Client: How does a small helical binder grip a surface where leucines and prolines lie among lysines, acidic side chains and exposed backbone? The target is phosphoglycolate phosphatase from Campylobacterales, and the design is a 71-residue minibinder.

Target sequence: MIFFDFDGVLIDSLKLWEQACEFSAKKLGFKGIFPQKPYAKLNPVAHKEIGKLLGFDALEFEKIADKYFLDHIHTLNFFDNIKELLKDLSLDFKLSVLSASNENLVQILLEKENILQYFTNLHCTSLIPKAQTLKNFKQKNSIMIGDCISDIEAALEANVYSIGVLWGWQDKNMLKKANILVKDTVELKNAIRNFYEIHSFN

Starting binder: MPETEKEKKERRKFIKKILKQLSEVLGEDKELNGGDKKKVEKLVKEAEELLEKNELEAASKVIFELLAIPS

Backbone model:
């Protein structure tokens, strides 16, 4: 089973979330210049924590940011070559989404691009820790693919092989505990196939 | 809505937690150049001083400067 994080792995949503948080801050009375790279070193990444750092009520900040994000989801694009990668991998492997994002939102975005069919499961909730979902649904020789430190830590806790992607929200220093780091979808495909070649006998 | 004293105390604890996490992550970053390492040390000290003075808005600005340091 191959588990993919959604934001920063499959879909290029960082700018829209930054815009949503800036909009929320301004709506709540923020007067300064909105911070740059607010997610780059957070653990865990949570939109309400940005609001809390700015001195706003975390739930009110998050609600406004979520509405802005939903109103603008039509502007989102999947990363280059991701759709082709998912098609190719789905021929040989079971694929899952593992995300803190809303499941209906994830499903709508995947359906829009005709790629929902490549996934066996969607595990999209903020109510269950990713490590627990991995423990519950991992199979022998499962992989977790993430762009944030919390994805890598969840994989370590669940004893699941981890691949950190370098095109997402956090950098290689944040992802350094991953079993391997990859810079593009070619390297990602090769890392996945090499993992299963080595472990296919077990 | 104005922040209550309870909310200020909770935000102070939260900023202290984030500062500790950032100090550890940036202190262990072997790819930071010497100028950025000195900047991190200065900013951590500034944030600690601002937290002691209960200047939470200024402390949060320093947190955001730390978050933006390239690595």

Consultant: It has to cover the greasy parts while leaving polar groups a partner or access to water. At the start, the binder's first and third helices meet the target around L53 and K41, while a binder loop reaches the target's K172. All structures and binding effects here come from computational prediction, not laboratory measurement.

Client: What does I18S do in the binder's first helix?

Consultant: It is predicted to improve binding greatly. I18 only grazes the target's L42, and serine has no steady contact. Elsewhere, binder E3 and E7 settle against target G55 and D57, and binder R11 gains a hydrogen bond to the target's L53 backbone. Binder F14 leaves target K52, and binder Q21 loses its bond to the target's N43 backbone. The smaller residue may let the helix seat differently. This becomes the working design.

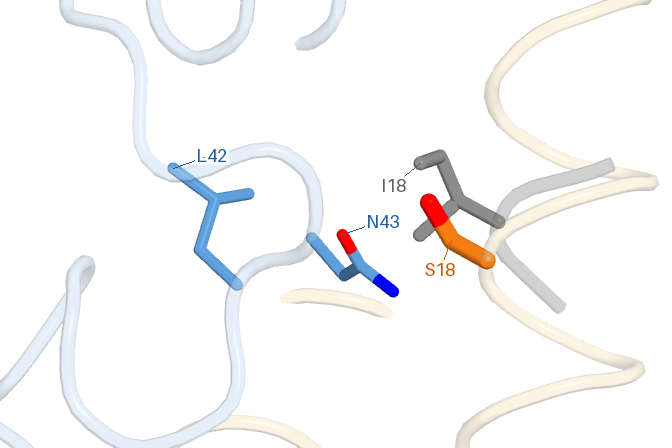
I18S beside target L42 and N43, with the old side chain gray, the new one orange and target residues blue. Only one of the repeated predictions is pictured each time, with dashes for its possible hydrogen bonds; the text goes by what most predictions agree on, which may be fewer bonds.

Client: What about E3D near the N-terminus, Q21N in the first helix and S60T in the third?

Consultant: Together they are expected to hurt badly, and no reliable binding arrangement emerges. In the working design, E3 touches target G55, Q21 hydrogen-bonds to target N43, and S60 bonds to the target's L53 backbone. The shorter aspartate and asparagine might fall short of their partners, but no single substitution can be blamed.

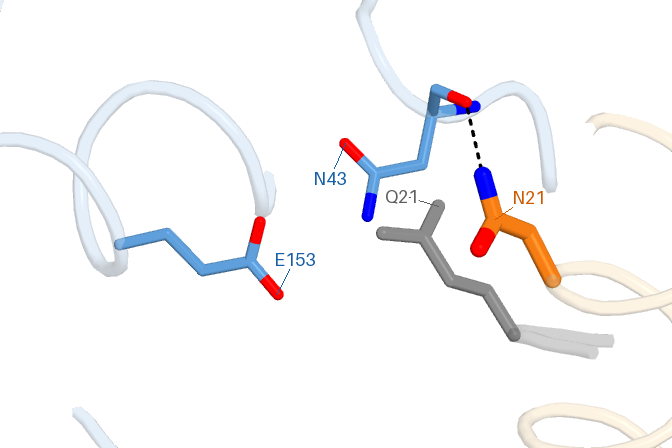
Q21N with target N43 and E153.

Client: And L26M in the first helix, E31Q in the following loop and L67A in the third helix?

Consultant: The predicted effect is strongly negative. Methionine still rests on target K41, while glutamine turns the salt bridge with target K172 into a hydrogen bond. Alanine gives up leucine's packing against target K41 and L42, making a backbone bond to K41 instead, and binder S71 loses its own bond to that lysine. Lost hydrophobic coverage is a plausible cause, though it is not isolated.

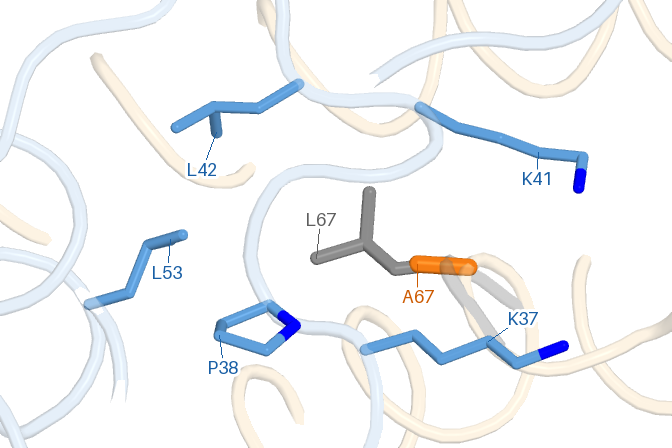
L67A with target K37, P38, K41, L42 and L53.

Client: Suppose E3D and S60T come with E28K, late in the first helix?

Consultant: That variant is predicted to destabilize the complex severely. Aspartate hardly reaches target G55, and lysine replaces a salt bridge to target K176 with a glancing contact between like charges. Threonine keeps the bond to the target's L53 backbone and adds packing on L53 and L54, yet binder E7, R11 and F14 each lose some packing. Charge repulsion may contribute, as may the two substitutions shared with the Q21N variant.

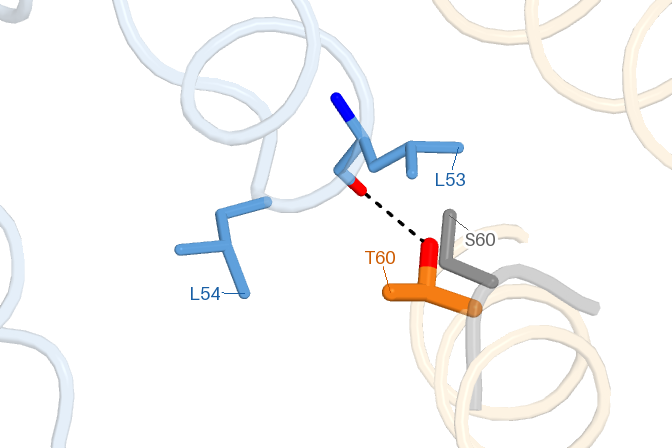
S60T with target L53 and L54.

Client: How do M1N at the N-terminus, E31Y in the loop and L66W in the third helix fare?

Consultant: They are predicted to impair binding sharply, leaving no trustworthy model of the complex. Beforehand, M1 has no steady contact, E31 pairs with target K172, and L66 just brushes target K41. Tryptophan might be too bulky there, or the salt bridge might be missed; this variant cannot tell us.

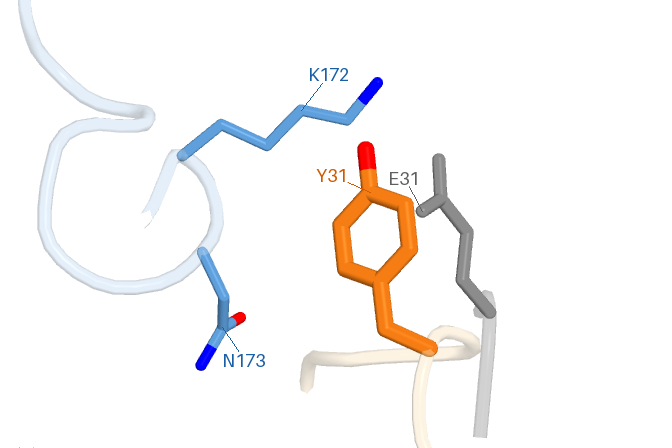
E31Y with target K172 and N173.

Client: What happens with K13E in the first helix and L67M in the third?

Consultant: The pair is predicted to be helpful. Position 13 has no steady target contact with either charge. Methionine keeps leucine's packing on target K41 and L42, and binder F64 gains contact with target P38. A flexible hydrophobic chain may fit this patch better, or glutamate may favor a lysine-rich surface from a distance. Both enter the working design.

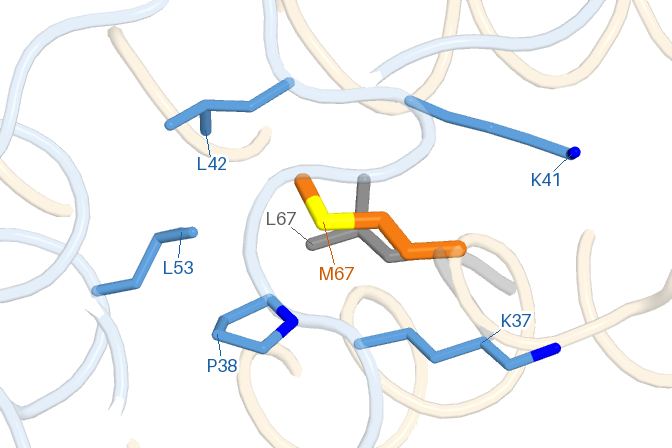
L67M with target K37, P38, K41, L42 and L53.

Client: What of E3M, with F14A and V25I along the first helix?

Consultant: These are expected to help. Methionine lies on target G55, as glutamate does. F14 spreads over target L42, N43, P44, E49 and L53, whereas alanine touches just K52 and L53. Isoleucine keeps valine's backbone bond to target N173 and its packing on M174, and adds packing on N173. Binder R11 now also bonds to the target's L54 backbone, and binder Q21 switches to the backbone of target N43. Removing the ring may let the helix settle more snugly, though the credit cannot be divided. All three are carried forward.

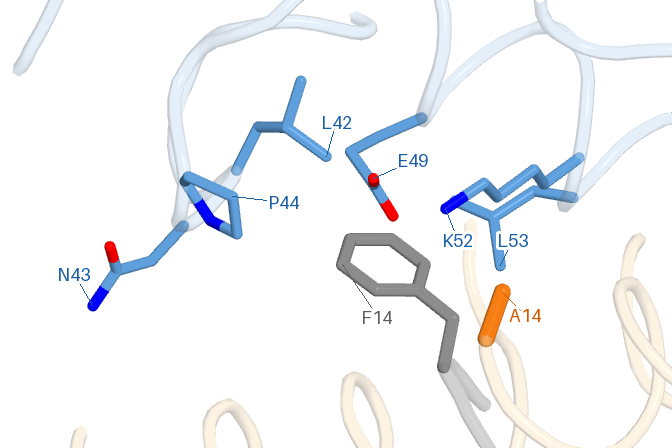
F14A with target L42, N43, P44, E49, K52 and L53.

Client: What if that isoleucine becomes aspartate, I25D?

Consultant: It is predicted to be harmless, with no clear gain. Packing on target N173 and M174 disappears, but the backbone bond to N173 survives. Binder S71 adds backbone bonds with target D171 and N173, while binder M67 leaves target P38 and bonds to K41. These shifts may compensate, or the side chain may matter little. The working design keeps isoleucine.

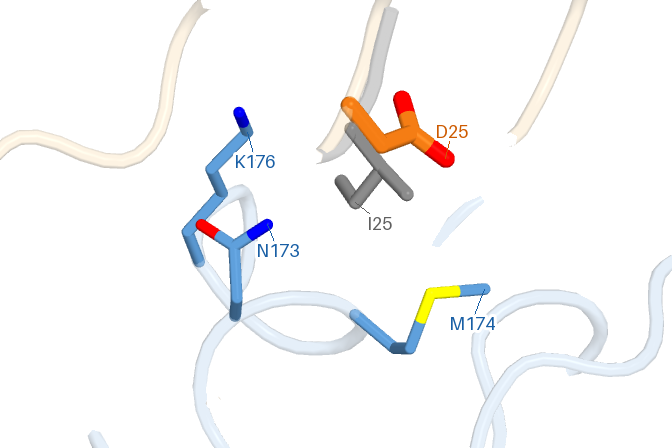
I25D with target N173, M174 and K176.

Client: And R11E in the first helix?

Consultant: It is predicted to be very harmful. Arginine lies along target L53, L54 and G55 and hydrogen-bonds to the backbone of both leucines; glutamate makes no steady contact. Binder E7 also loses its hold on target F56 and D57. The leucines end a target helix, where exposed carbonyl oxygens typically welcome a positive hydrogen-bond donor. Glutamate offers neither the charge nor the donor, which probably explains the loss.

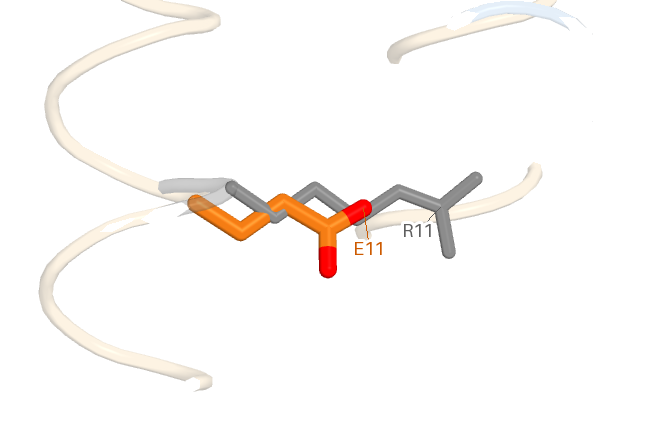
R11E, with the old binder overlaid on the new pose and no target residue near enough to draw.

Client: What does E28S do?

Consultant: The predicted effect is neutral. The salt bridge to target K176 becomes a hydrogen bond, suggesting that this lysine does not need an opposite charge. The working design retains E28.

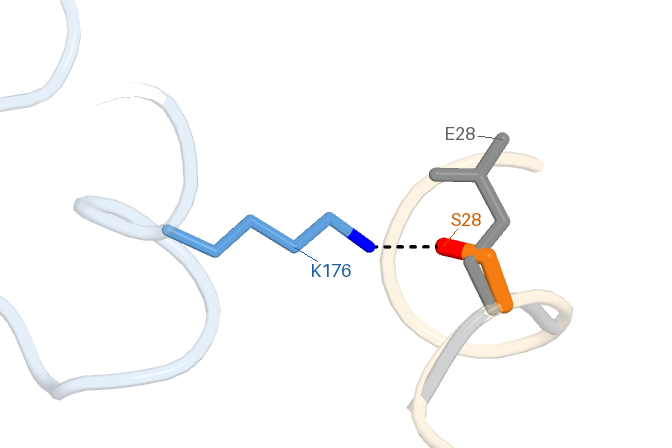
E28S with target K176.

Client: How about R11T, with F64Y and A68K in the third helix?

Consultant: The combination is expected to hurt greatly, and no dependable complex is modelled. Threonine is too short to copy arginine's reach to the target's L53 and L54 backbone. Tyrosine adds a hydroxyl where F64 nestles among target P35, P38, L53 and L54, and lysine adds charge where A68 skims target Q36 and K37. Given R11E, losing arginine might suffice, but the other two may contribute.

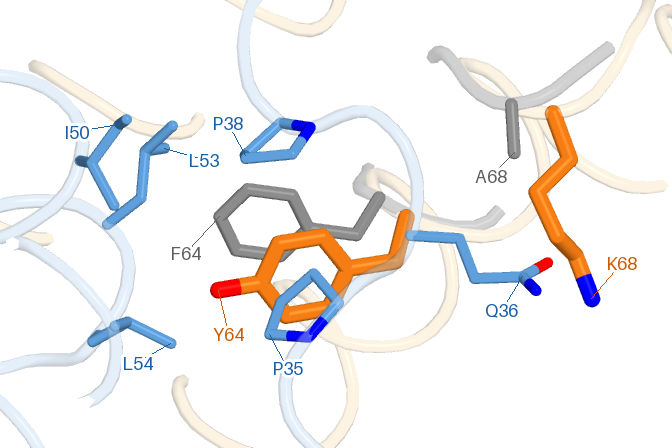
F64Y and A68K overlaid on the working design's pose, with target P35, Q36, P38, I50, L53 and L54.

Client: And E28G, which removes that side chain altogether?

Consultant: Predicted binding is essentially unchanged. Glycine makes only a faint contact with target K176, so the salt bridge looks dispensable, perhaps because water competes well for exposed charges. The trouble in the E28K variant therefore seems to need more than a lost bridge. The working design stays as it is.

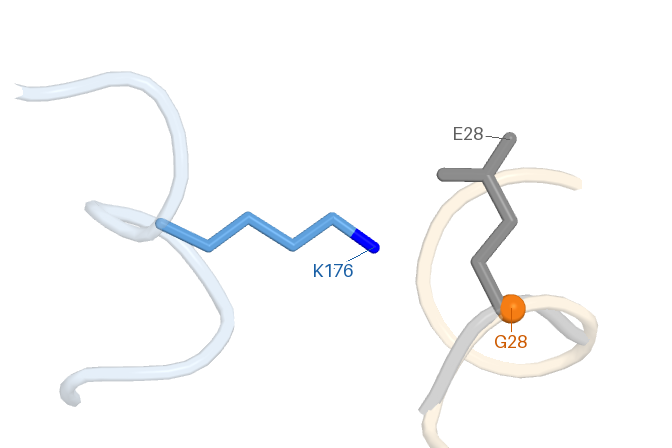
E28G with target K176.

Client: What about E7R and I15F, both in the first helix?

Consultant: They are predicted to destabilize the complex substantially. Arginine removes a like-charge pairing with target D57 and still lies against F56 and D57, but loses glutamate's bond to the D57 backbone. Phenylalanine presses on target L53, which isoleucine scarcely meets. Meanwhile binder A14, I63 and M67 lose packing on target K52, L53 and P38, respectively. The ring may crowd its neighbors, or the backbone bond may outweigh the charge relief.

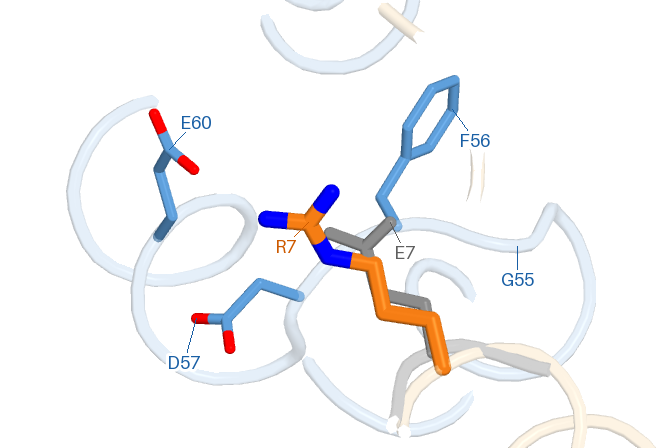
E7R with target G55, F56, D57 and E60.

Client: And M3A and I15S, with L66N in the third helix?

Consultant: This variant is predicted to impair binding severely and yields no convincing complex. In the working design, M3 rests on target G55, while I15 and L66 only brush target L53 and K41. Such light contacts explain little. I15 and L66 may support the binder's own helical core, which polar replacements could loosen.

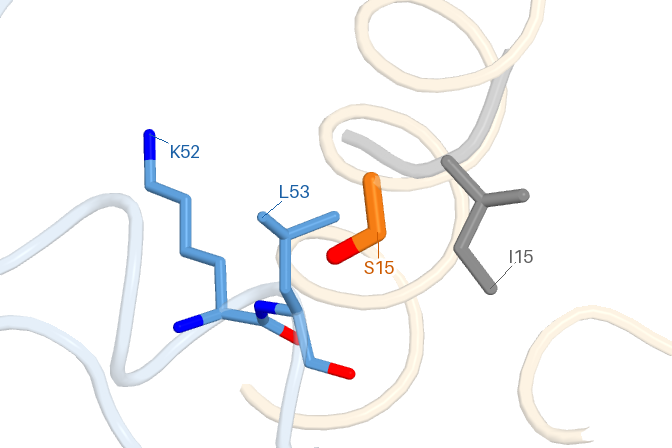
I15S overlaid on the working design's pose, with target K52 and L53.

Client: What does E31Y do alone?

Consultant: It is expected neither to help nor to hurt. Tyrosine packs against target K172 in place of the salt bridge, and binder D29 gains a hydrogen bond to target N173. That points toward M1N or L66W in the earlier tyrosine variant, although the working design has changed since. E31 stays.

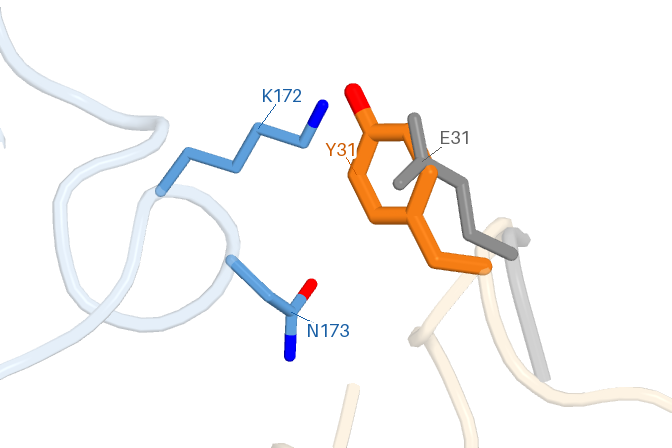
E31Y with target K172 and N173.

Client: What about R11E, E31N and M67H together?

Consultant: The predicted effect is heavily negative, with no credible placement on the target. R11E is already damaging alone. Asparagine cannot form the salt bridge to target K172, and histidine puts a polar ring where methionine covers target P38 and L42, but their separate costs are unknown.

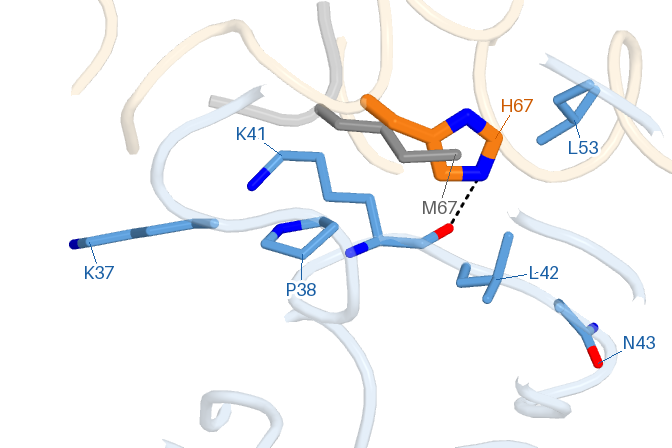
M67H with target K37, P38, K41, L42, N43 and L53.

Client: And Q21E in the first helix with I63K in the third?

Consultant: They are predicted to be highly harmful, and the model finds no reliable fit. Q21 hydrogen-bonds to the target's N43 backbone, and glutamate lacks its donor group. I63 packs against target L53, where lysine could bury a charge. Either change might be responsible.

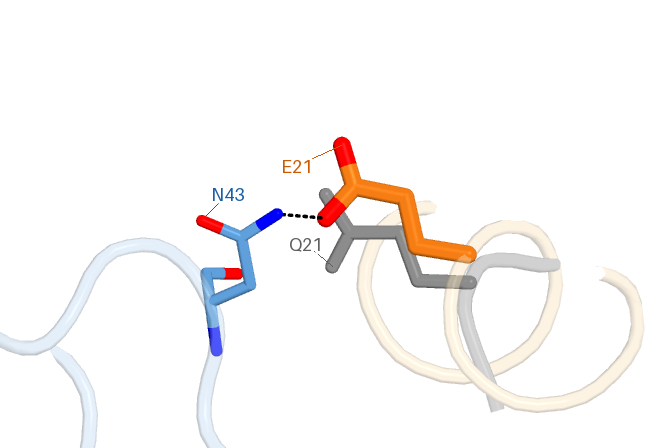
Q21E with target N43.

Client: Which design comes out best?

Consultant: The working design with E3M, K13E, F14A, I18S, V25I and L67M. It is predicted to bind far better than the start, with a confidently modelled interface.

Its sequence: MPMTEKEKKERREAIKKSLKQLSEILGEDKELNGGDKKKVEKLVKEAEELLEKNELEAASKVIFELMAIPS

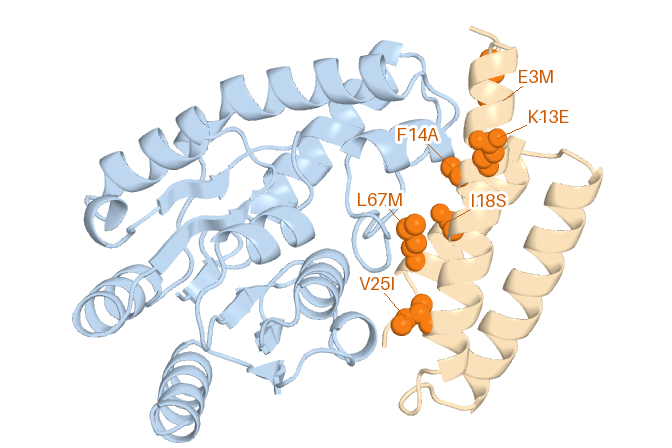
The whole final complex, with the target pale blue, the binder pale orange and side chains that differ from the start as orange spheres.

Client: So what does this target want from a binder?

Consultant: The predictions favor a long, positive hydrogen-bond donor at binder position 11, reaching the target's L53 and L54 backbone. They favor serine over isoleucine at 18 and, with less direct evidence, a small residue at 14. Hydrophobic I63, F64 and M67 on the binder cover the target's patch of P35, P38, L42, L53 and L54, while binder E7, Q21 and S60 bond to target backbone, though none of these is varied alone.

Binder positions 25, 28 and 31, facing the target's K172 to K176 stretch, tolerate quite different side chains, and neither salt bridge there appears essential by itself. The clearest thing to avoid is an acid at 11. Combined substitutions also caution against polar or charged residues in the hydrophobic patch, and against replacing binder I15 or L66 with bulky or polar ones.